# Side-chain swaps in an antibody Fv against a TGS domain-containing protein

The target was a TGS domain-containing protein from Desulfuromonadia.

Target sequence (residues cited without a prefix): MQVRVKLVGVFKIDRFRQEMCDYPEGITVMEVARQLGLSEKILGIALINGVHSGFDSILQDGDDLTLMPILEGG

Starting Fv (heavy chain H:, light chain L:, each numbered sequentially): VH: EVQLVESGGGLVQPGGSLRLSCSASGFTFKYQYMHWVRQVPGKGLVWISFTSGSGDKIAYADSVRGRFIISRDNAKNTLYLEMNNLRGEDTAVYYCARWDEIEHDWGQGTLVTVSS VL: DIQLTQSPDSLAVSLGERATINCKSSQSLYNEDVKLNLLNWYQQRPGQPPRLLIHWGSTRASGVPDRFSGSGFGTDFTLTITSLQAEDVAIYYCQQRVSYPRTFGQGTKLEIK

Structure prediction before any mutation:
């Protein structure tokens, strides 16, 4: 199934801003973050179709997923 | 615990070939960008190459382009560097590395010596 | 390619004193989108692989003591080590994460006087 993935902040570095990605049906937000290699320690906020969602949420074909870090620093 | 272990270094003649391996554990290898960095003994760090988690994005430093081939086997959690047409200036300790947003893990390195 | 030049090439500092290492970049390392400088500092003790000290110019990596600090903006960066300890004997490298090829400074060797 296809999900449009948007990365925010430092998650874009070495990756992309937004891409269409293919995932197995039943994949969760956390599993997508792991496949992208995102640091789980700073994984902050997930939006599915603009709606704040938990990391255990299951994605559907055609979803827009936004992943944002929480990064402390200066 | 993240562990990266390089192997396959040794003595090789100029013009020869060598294949390095990096065994990974303690993280989901198939999703991580992986890097090779080398260091001539007594000198500084020089980035060589990266590969994306799927292997679809790859880049090389100009000094090795066309001679070195980075690859990975995600079923074996192993990163590779095939080194061809080796020269004296390729003599170095070769590190594999995993860099995420806040943590950078390096192996202990494997020495490659290119000498007649 | 982005060139990084460190100064000095080496320095010797007494225990408990302050060490200052500079890194100058051939172009700005500031990323306006994330509002961070994409500059790392590494420590490499003899016989060991590099260890990340500072990322994003000024953020200490996990487990790095407070005596290490990074500062700077754009093209000019500084690593400061206060209250120098014997275990701080190492070579220090800056590294940029703006573009490929990733590049490092030539290194600064820190010794105890």
């Amino acid at each position: 199934m296809q999900v449009r993935v948007k990365l925010v902040g430092v998650f874009k570095i070495d990756r992309f801003r937004q891409e269409m990605c293919d995932y197995p049906e039943g994949i969760t937000v956390m599993e997508v973050a792991r496949q992208l290699g995102l640091s789980e320690k700073i994984l902050g906020i997930a939006l599915i179709n603009g709606v704040h969602s938990g990391f255990d949420s299951i994605l559907q074909d055609g979803d827009d997923l936004t992943l944002m870090p929480i990064l402390e620093g200066g | 615990e993240v562990q990266l272990v390089e192997s396959g270094g040794g003595l090789v003649q100029p013009g020869g070939s060598l294949r390095l391996s990096c065994s990974a554990s303690g993280f989901t290898f198939k999703y991580q960008y992986m890097h090779w960095v080398r260091q001539v003994p007594g000198k500084g760090l020089v980035w060589i190459s990266f590969t994306s988690g799927s292997g679809d994005k790859i880049a090389y430093a100009d000094s090795v382009r066309g001679r070195f081939i980075i690859s990975r086997d995600n079923a074996k959690n192993t990163l590779y560097l095939e080194m061809n047409n080796l020269r004296g200036e390729d003599t170095a300790v070769y590190y594999c590395a995993r860099w995420d947003e806040i943590e950078h893990d390096w192996g202990q390195g494997t020495l490659v010596t290119v000498s007649s | 390619d982005i060139q990084l030049t460190q100064s000095p090439d080496s320095l010797a500092v007494s225990l408990g004193e302050r060490a200052t290492i500079n890194c100058k970049s051939s172009q700005s390392l500031y990323n306006e989108d994330v509002k961070l400088n994409l500059l790392n500092w590494y420590q490499q003790r003899p016989g060991q692989p590099p260890r990340l000290l500072i990322h994003w110019g000024s953020t200490r990596a996990s487990g790095v003591p407070d005596r290490f600090s990074g500062s700077g903006f754009g093209t000019d960066f500084t690593l400061t080590i206060t209250s120098l300890q014997a275990e701080d004997v190492a070579i220090y490298y800056c590294q940029q994460r703006v573009s490929y090829p990733r590049t490092f400074g030539q290194g600064t060797k820190l010794e105890i006087k």

All structures and outcomes described here were computed, and none was measured in an experiment.

## Trial 1

H:D100N + L:R97F ranked higher than the starting design and became the baseline. H:Asn100 packed against Ser39, which the aspartate had only grazed. L:Phe97 exchanged the arginine's salt bridge to Asp14 for hydrophobic contact with Ile13, and H:Tyr31 gained a hydrogen bond to Glu31. Either swap could have supplied the benefit.

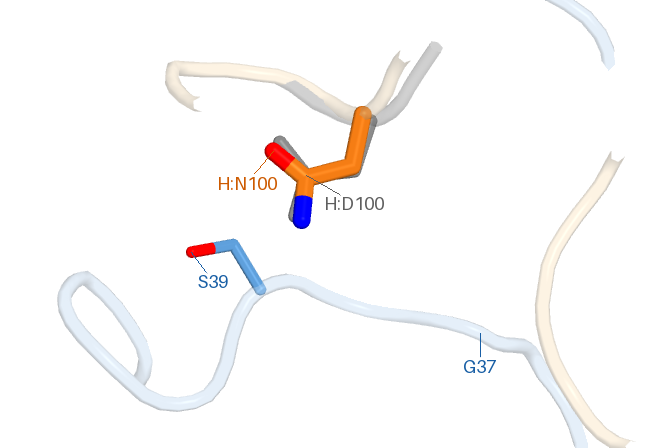
H:D100N beside Gly37 and Ser39, with the old side chain gray, the new one orange and target residues blue. These views use one predicted model apiece and draw its polar contacts as dashes; some don't hold up in repeat predictions, and the text doesn't count them.

## Trial 2

With H:Y33S + L:D33Y + L:R102Y, computed binding went down sharply. No reliable pose emerged. In the baseline, L:Asp33 had formed salt bridges with Lys12 and Arg17, and L:Arg102 with Asp14, so removing those charges was a plausible cause.

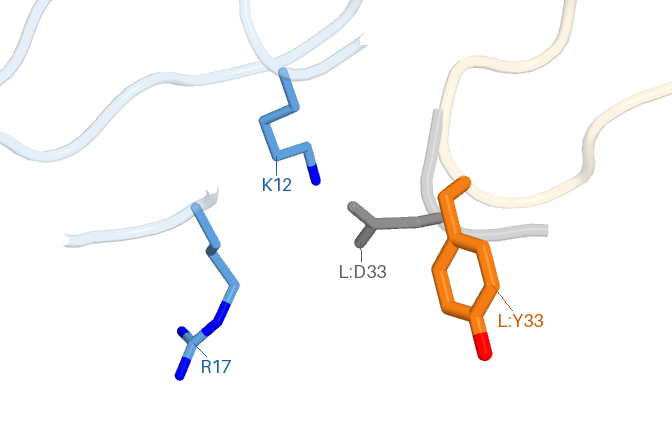
L:D33Y near Lys12 and Arg17.

## Trial 3

H:E101D was predicted to stabilize the complex and was kept. The aspartate preserved the salt bridge to Arg15 and the hydrogen bond to the Ser39 backbone, while trading contact with Val10 for packing against Ser39. The shorter, less flexible acid may have made the same polar links more economically.

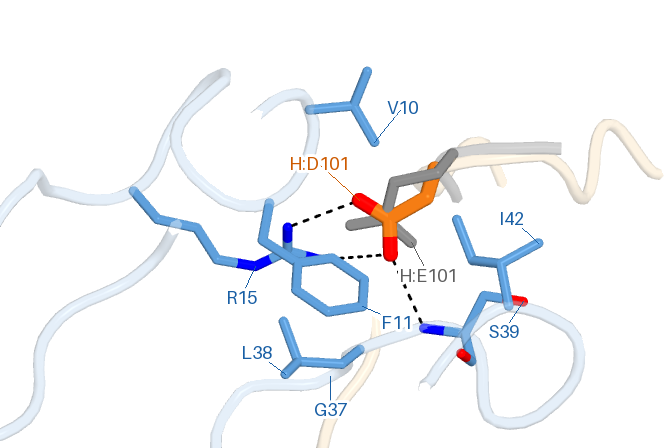
H:E101D among Val10, Phe11, Arg15, Ser39 and Ile42.

## Trial 4

H:Q32F + L:N31S + L:T59N was favored by the calculation and carried forward. H:Phe32 lay against Gly37, which the glutamine had scarcely reached; glycine leaves its backbone accessible to a flat ring. H:Asn100 also gained hydrogen bonds to Arg15 and the Gly37 backbone. The new light-chain residues made little or no target contact.

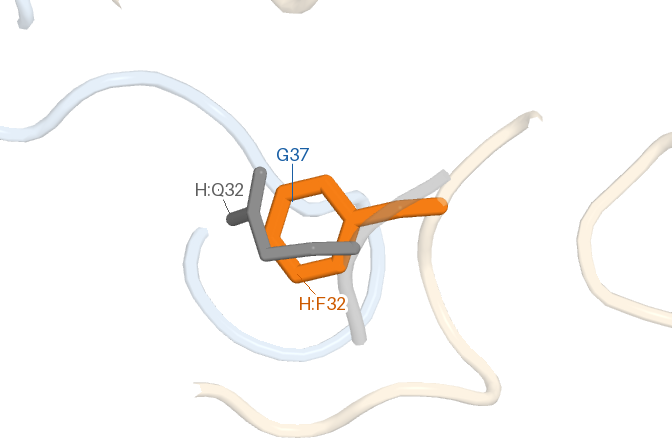
H:Q32F next to Gly37.

## Trial 5

L:Y100R ranked far lower than the baseline. The arginine formed a salt bridge with Asp14, replacing the tyrosine's hydrogen bond and packing there. However, the pose shifted, taking H:Phe32 off Gly37 and breaking the H:Tyr33 hydrogen bond to the Asp14 backbone. The new charge pair apparently could not offset the rearrangement.

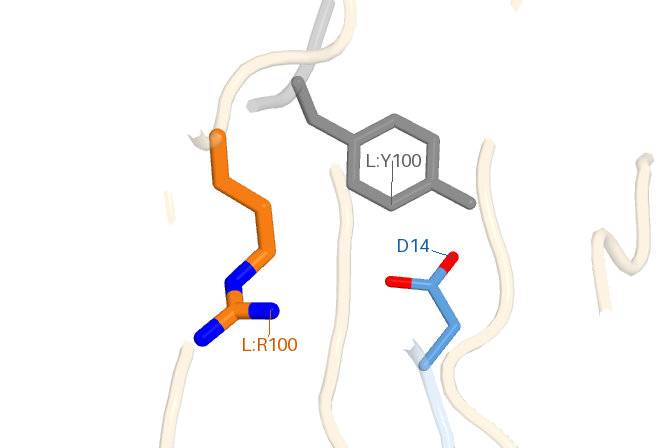
L:Y100R beside Asp14.

## Trial 6

H:T28I + H:W99Y + H:E103D raised computed binding and gave a new baseline. H:Tyr99 packed against Asp14, whereas the tryptophan had made no lasting contact. H:Ile28 only brushed Tyr23 and Gln35, and H:Asp103 had no steady partner. The Fv repositioned, moving H:Tyr31 from Arg34 and Gln35 onto the hydrophobic Phe16 and Cys21, and pairing H:Lys30 with Asp22. No single swap could be credited.

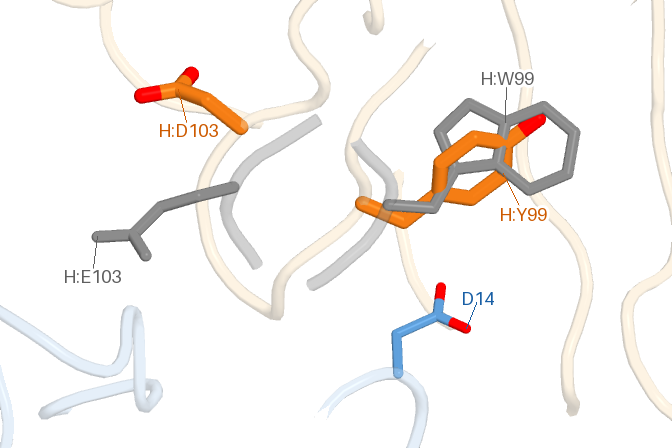
H:E103D and H:W99Y with Asp14, the old binder overlaid on the new pose.

## Trial 7

H:Y99M + H:I102Y + L:F97Y was strongly disfavored by the calculation. H:Met99 lost the contact with Asp14, and H:Tyr102 lay on Ser39, Lys41 and Ile42 instead of Gly37 and Leu38. L:Tyr97 still met Ile13. H:Tyr31 slid back to Arg34 and Gln35, and H:Lys30 left Asp22, which probably undid the previous gain.

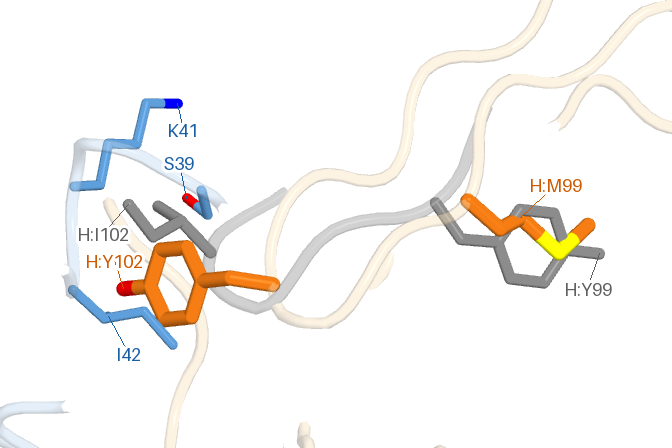
H:I102Y and H:Y99M with Ser39, Lys41 and Ile42, the old binder overlaid on the new pose.

## Trial 8

L:K35L + L:L36Y ranked lower and was dropped. L:Leu35 packed against Leu71, while L:Tyr36 left that residue, reached Ile42, Glu72 and Gly73, and hydrogen-bonded to the Ile70 backbone. Loss of the H:Lys30 salt bridge to Asp22 may have outweighed these additions.

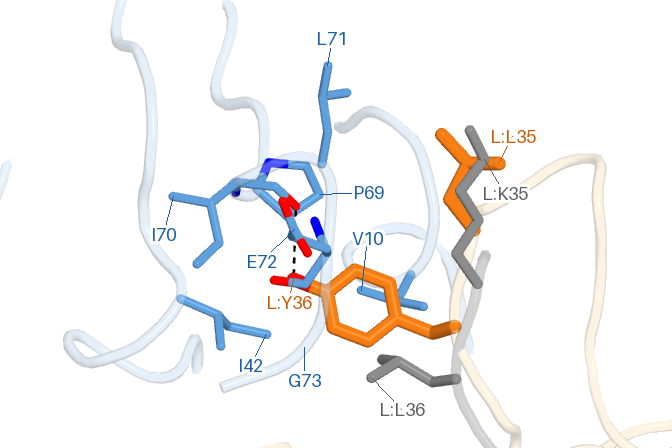
L:L36Y and L:K35L near Val10, Ile42 and Pro69 through Gly73.

## Trial 9

H:I28L + H:Y31V was predicted to be very harmful. H:Tyr31 had covered Phe16, Cys21 and Leu36 and hydrogen-bonded to the Asp22 backbone. Valine, short and without a hydroxyl, retained only Phe16. This seemed the likelier cause, although H:Leu28 also lost the isoleucine's faint contacts.

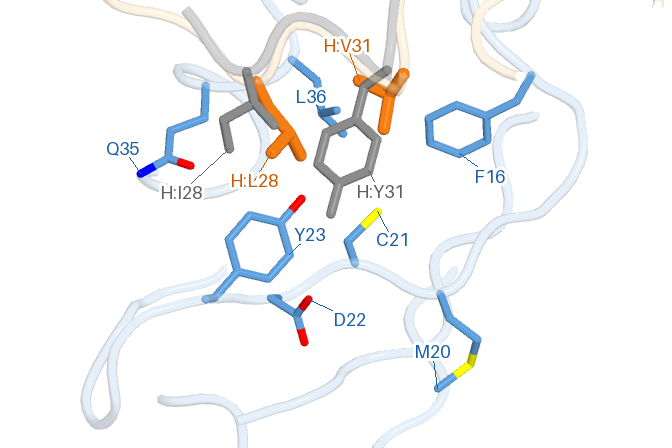
H:Y31V and H:I28L among Phe16, Cys21, Asp22, Tyr23, Gln35 and Leu36.

## Trial 10

After H:Y33R + L:V34L, computed binding fell steeply. H:Arg33 gained a salt bridge to Asp14 but lost the tyrosine's packing against Arg15, and L:Leu34 touched Ile13 in place of Val10. The accompanying shift pulled H:Tyr31 off Phe16 and Cys21 and H:Lys30 off Asp22, perhaps costing more than the new charge pair returned.

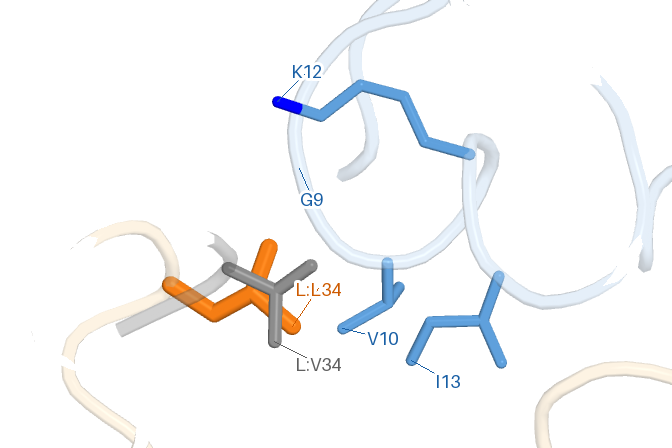
L:V34L with Gly9, Val10, Lys12 and Ile13, the old binder overlaid on the new pose.

## Trial 11

H:Y99R was predicted to destabilize the complex greatly. Like the tyrosine, the arginine rested against Asp14, but it formed no salt bridge and brought a positive charge close to Arg15. Repulsion was the likely explanation.

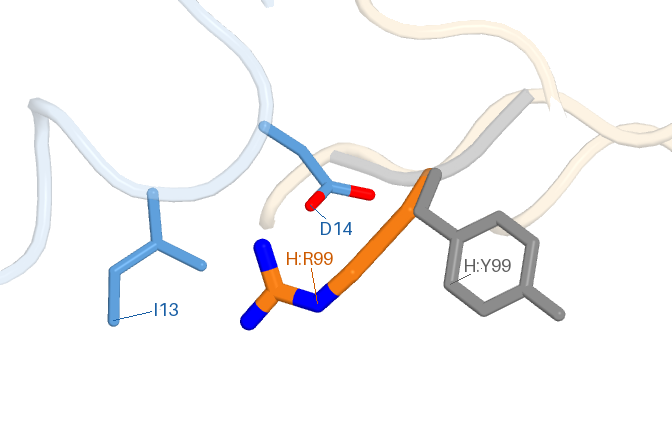
H:Y99R beside Ile13 and Asp14.

## Trial 12

The reversion H:F32Q ranked far lower. The phenylalanine had been packed against Arg15 and Leu36, whereas the glutamine merely skimmed Gly37. The pose shifted, and contacts with Phe16, Cys21 and Asp22 were lost. Tested alone, this swap suggested that the ring helped hold the baseline's orientation.

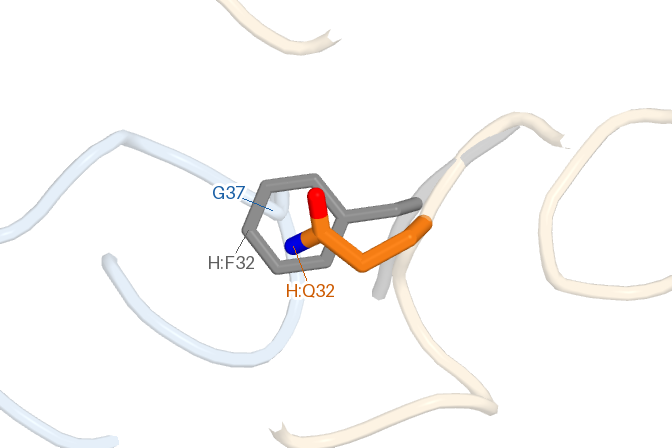
H:F32Q with Gly37, the old binder overlaid on the new pose.

## Trial 13

L:L36H + L:Y100F sent computed binding far down. The more polar L:His36 lost the leucine's hydrophobic contacts with Val10 and Leu71, a plausible source of the drop. L:Phe100 hardly engaged Asp14, much like the tyrosine before it. Elsewhere, H:Lys30 and H:Tyr31 lost their bonds to Asp22.

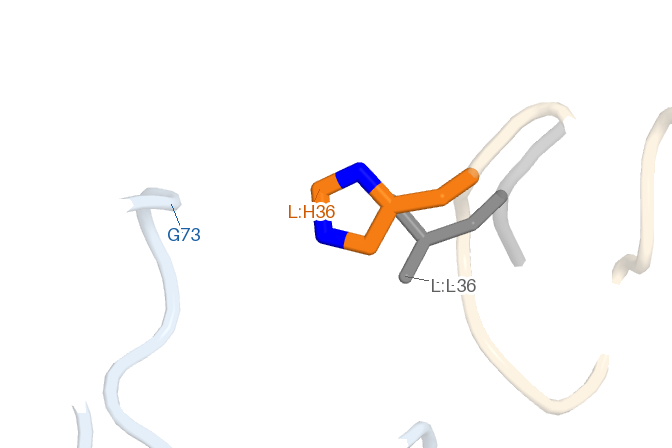
L:L36H with Gly73, the old binder overlaid on the new pose.

## Trial 14

H:Y31R + H:D101V + L:W56L was heavily disfavored by the calculation. The complex could not be modelled with confidence, leaving the new contacts unknown. The swaps removed the ring on Phe16, the acid paired with Arg15, and the indole spanning Val10, Ser39 and Ile42; any of these losses could have mattered.

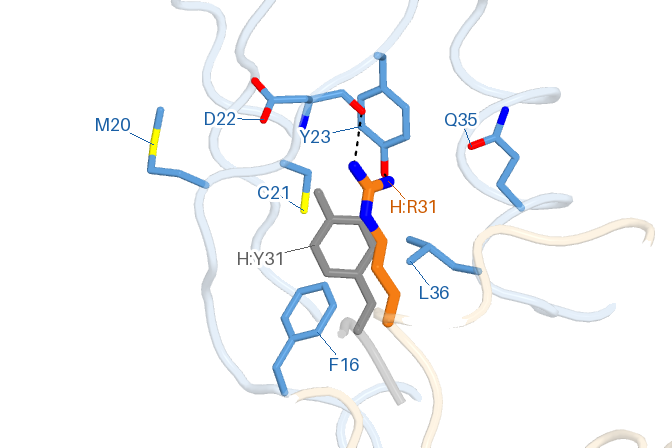
H:Y31R near Phe16, Cys21, Asp22 and Leu36.

## Trial 15

H:Y31V + H:H35N + H:N100W was predicted to be strongly destabilizing. H:Val31 kept only Leu36, and H:Asn35 lacked the histidine's hydrogen bond to Asp14. The bulky H:Trp100 bonded to the Gly37 backbone and met Ser39, but in the shifted pose H:Phe32 left Arg15 and Leu36. The individual effects could not be separated.

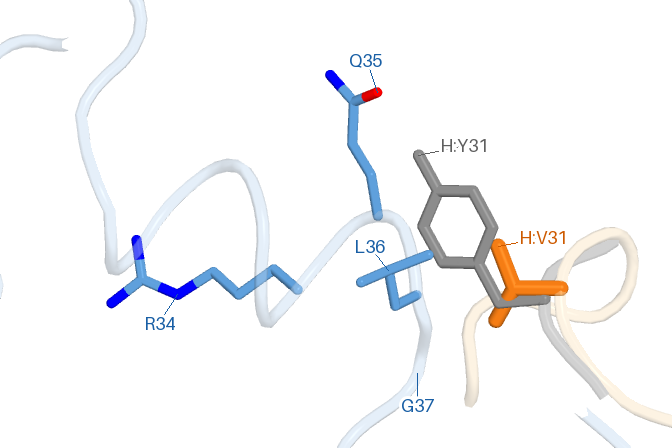
H:Y31V with Arg34 through Gly37, the old binder overlaid on the new pose.

## Trial 16

H:Y33L + L:L36V + L:N59Y ranked far below the baseline. H:Leu33 preserved the backbone hydrogen bond with Asp14 but lost Arg15, and the shorter L:Val36 scarcely reached Val10 and Leu71. A new hydrogen bond from L:Tyr59 to the Glu72 backbone apparently did not compensate for the thinner packing.

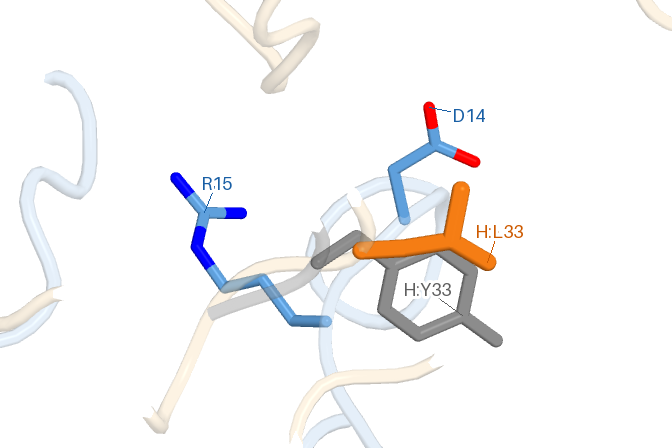
H:Y33L beside Asp14 and Arg15.

## Trial 17

For H:I28L + L:K35Y, computed binding went down by a large margin. H:Leu28 settled against Arg34 and Gln35, while L:Tyr35 lost the lysine's slight contact with Leu71. The Fv moved, again giving up Phe16, Cys21 and Asp22, which probably mattered more than the added packing.

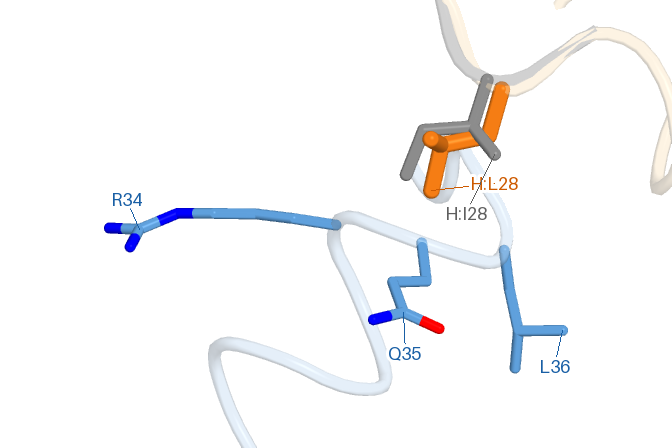
H:I28L with Arg34, Gln35 and Leu36, the old binder overlaid on the new pose.

## Trial 18

H:I28V + H:Y33V + L:R102Y was predicted to be severely harmful. It yielded no dependable structure. As in trial 2, H:Tyr33 and L:Arg102 were replaced together, and both had engaged Asp14 in the baseline. This hinted that they helped anchor the Fv, without isolating either.

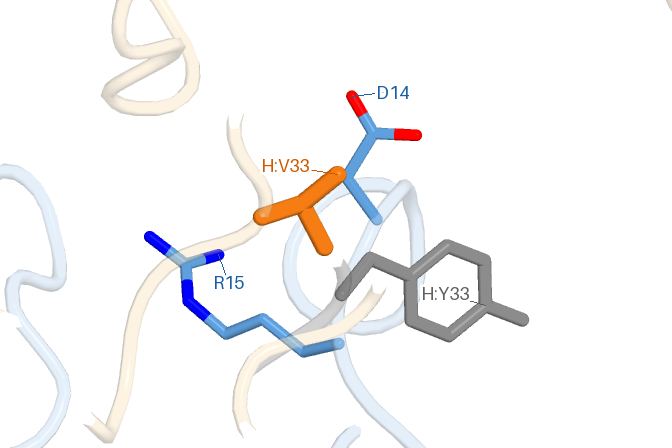
H:Y33V near Asp14 and Arg15.

## The best design

The baseline reached in trial 6 was the best overall, ranking far higher than the start, with a confidently predicted interface. It carried H:T28I + H:Q32F + H:W99Y + H:D100N + H:E101D + H:E103D + L:N31S + L:T59N + L:R97F.

Final sequence: VH: EVQLVESGGGLVQPGGSLRLSCSASGFIFKYFYMHWVRQVPGKGLVWISFTSGSGDKIAYADSVRGRFIISRDNAKNTLYLEMNNLRGEDTAVYYCARYNDIDHDWGQGTLVTVSS VL: DIQLTQSPDSLAVSLGERATINCKSSQSLYSEDVKLNLLNWYQQRPGQPPRLLIHWGSNRASGVPDRFSGSGFGTDFTLTITSLQAEDVAIYYCQQFVSYPRTFGQGTKLEIK

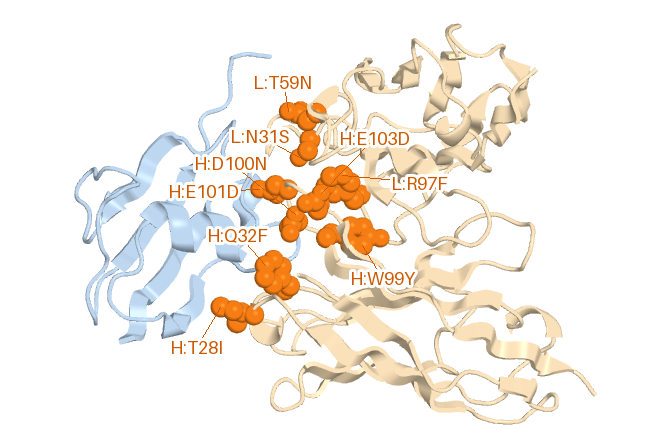
The whole final complex, with the target pale blue, the binder pale orange and side chains that differ from the start as orange spheres.

## What the predictions favored

The predictions favored a binder built around the target's Asp14 and Arg15. Asp14 took a salt bridge from L:Arg102, a hydrogen bond from H:His35 and aromatic packing from H:Tyr33 and H:Tyr99. Arg15 paired with a short acid, H:Asp101, which also bonded to the Gly37 and Ser39 backbone, flanked by the neutral H:Asn100 and aliphatic H:Ile102.

Around this center, they favored rings and hydrophobic side chains. H:Tyr31 covered Phe16, Cys21 and Leu36, and H:Phe32 lay on Arg15 and Leu36, with the basic H:Lys30 alongside to meet Asp22. L:Val34, L:Leu36 and L:Trp56 gathered around Val10, while L:Leu38 and L:Phe97 covered Ile13. Single swaps directly supported H:Phe32, H:Tyr99, H:Asp101 and L:Tyr100 over the alternatives tried alone; the other preferences rested on combined swaps or modelled contacts.

The predictions argued against crowding more arginines around Asp14, shrinking H:Tyr31 or H:Tyr33, and replacing L:Leu36 or L:Arg102. They also disfavored new local contacts that came at the expense of the heavy chain's hold on Phe16, Cys21 and Asp22.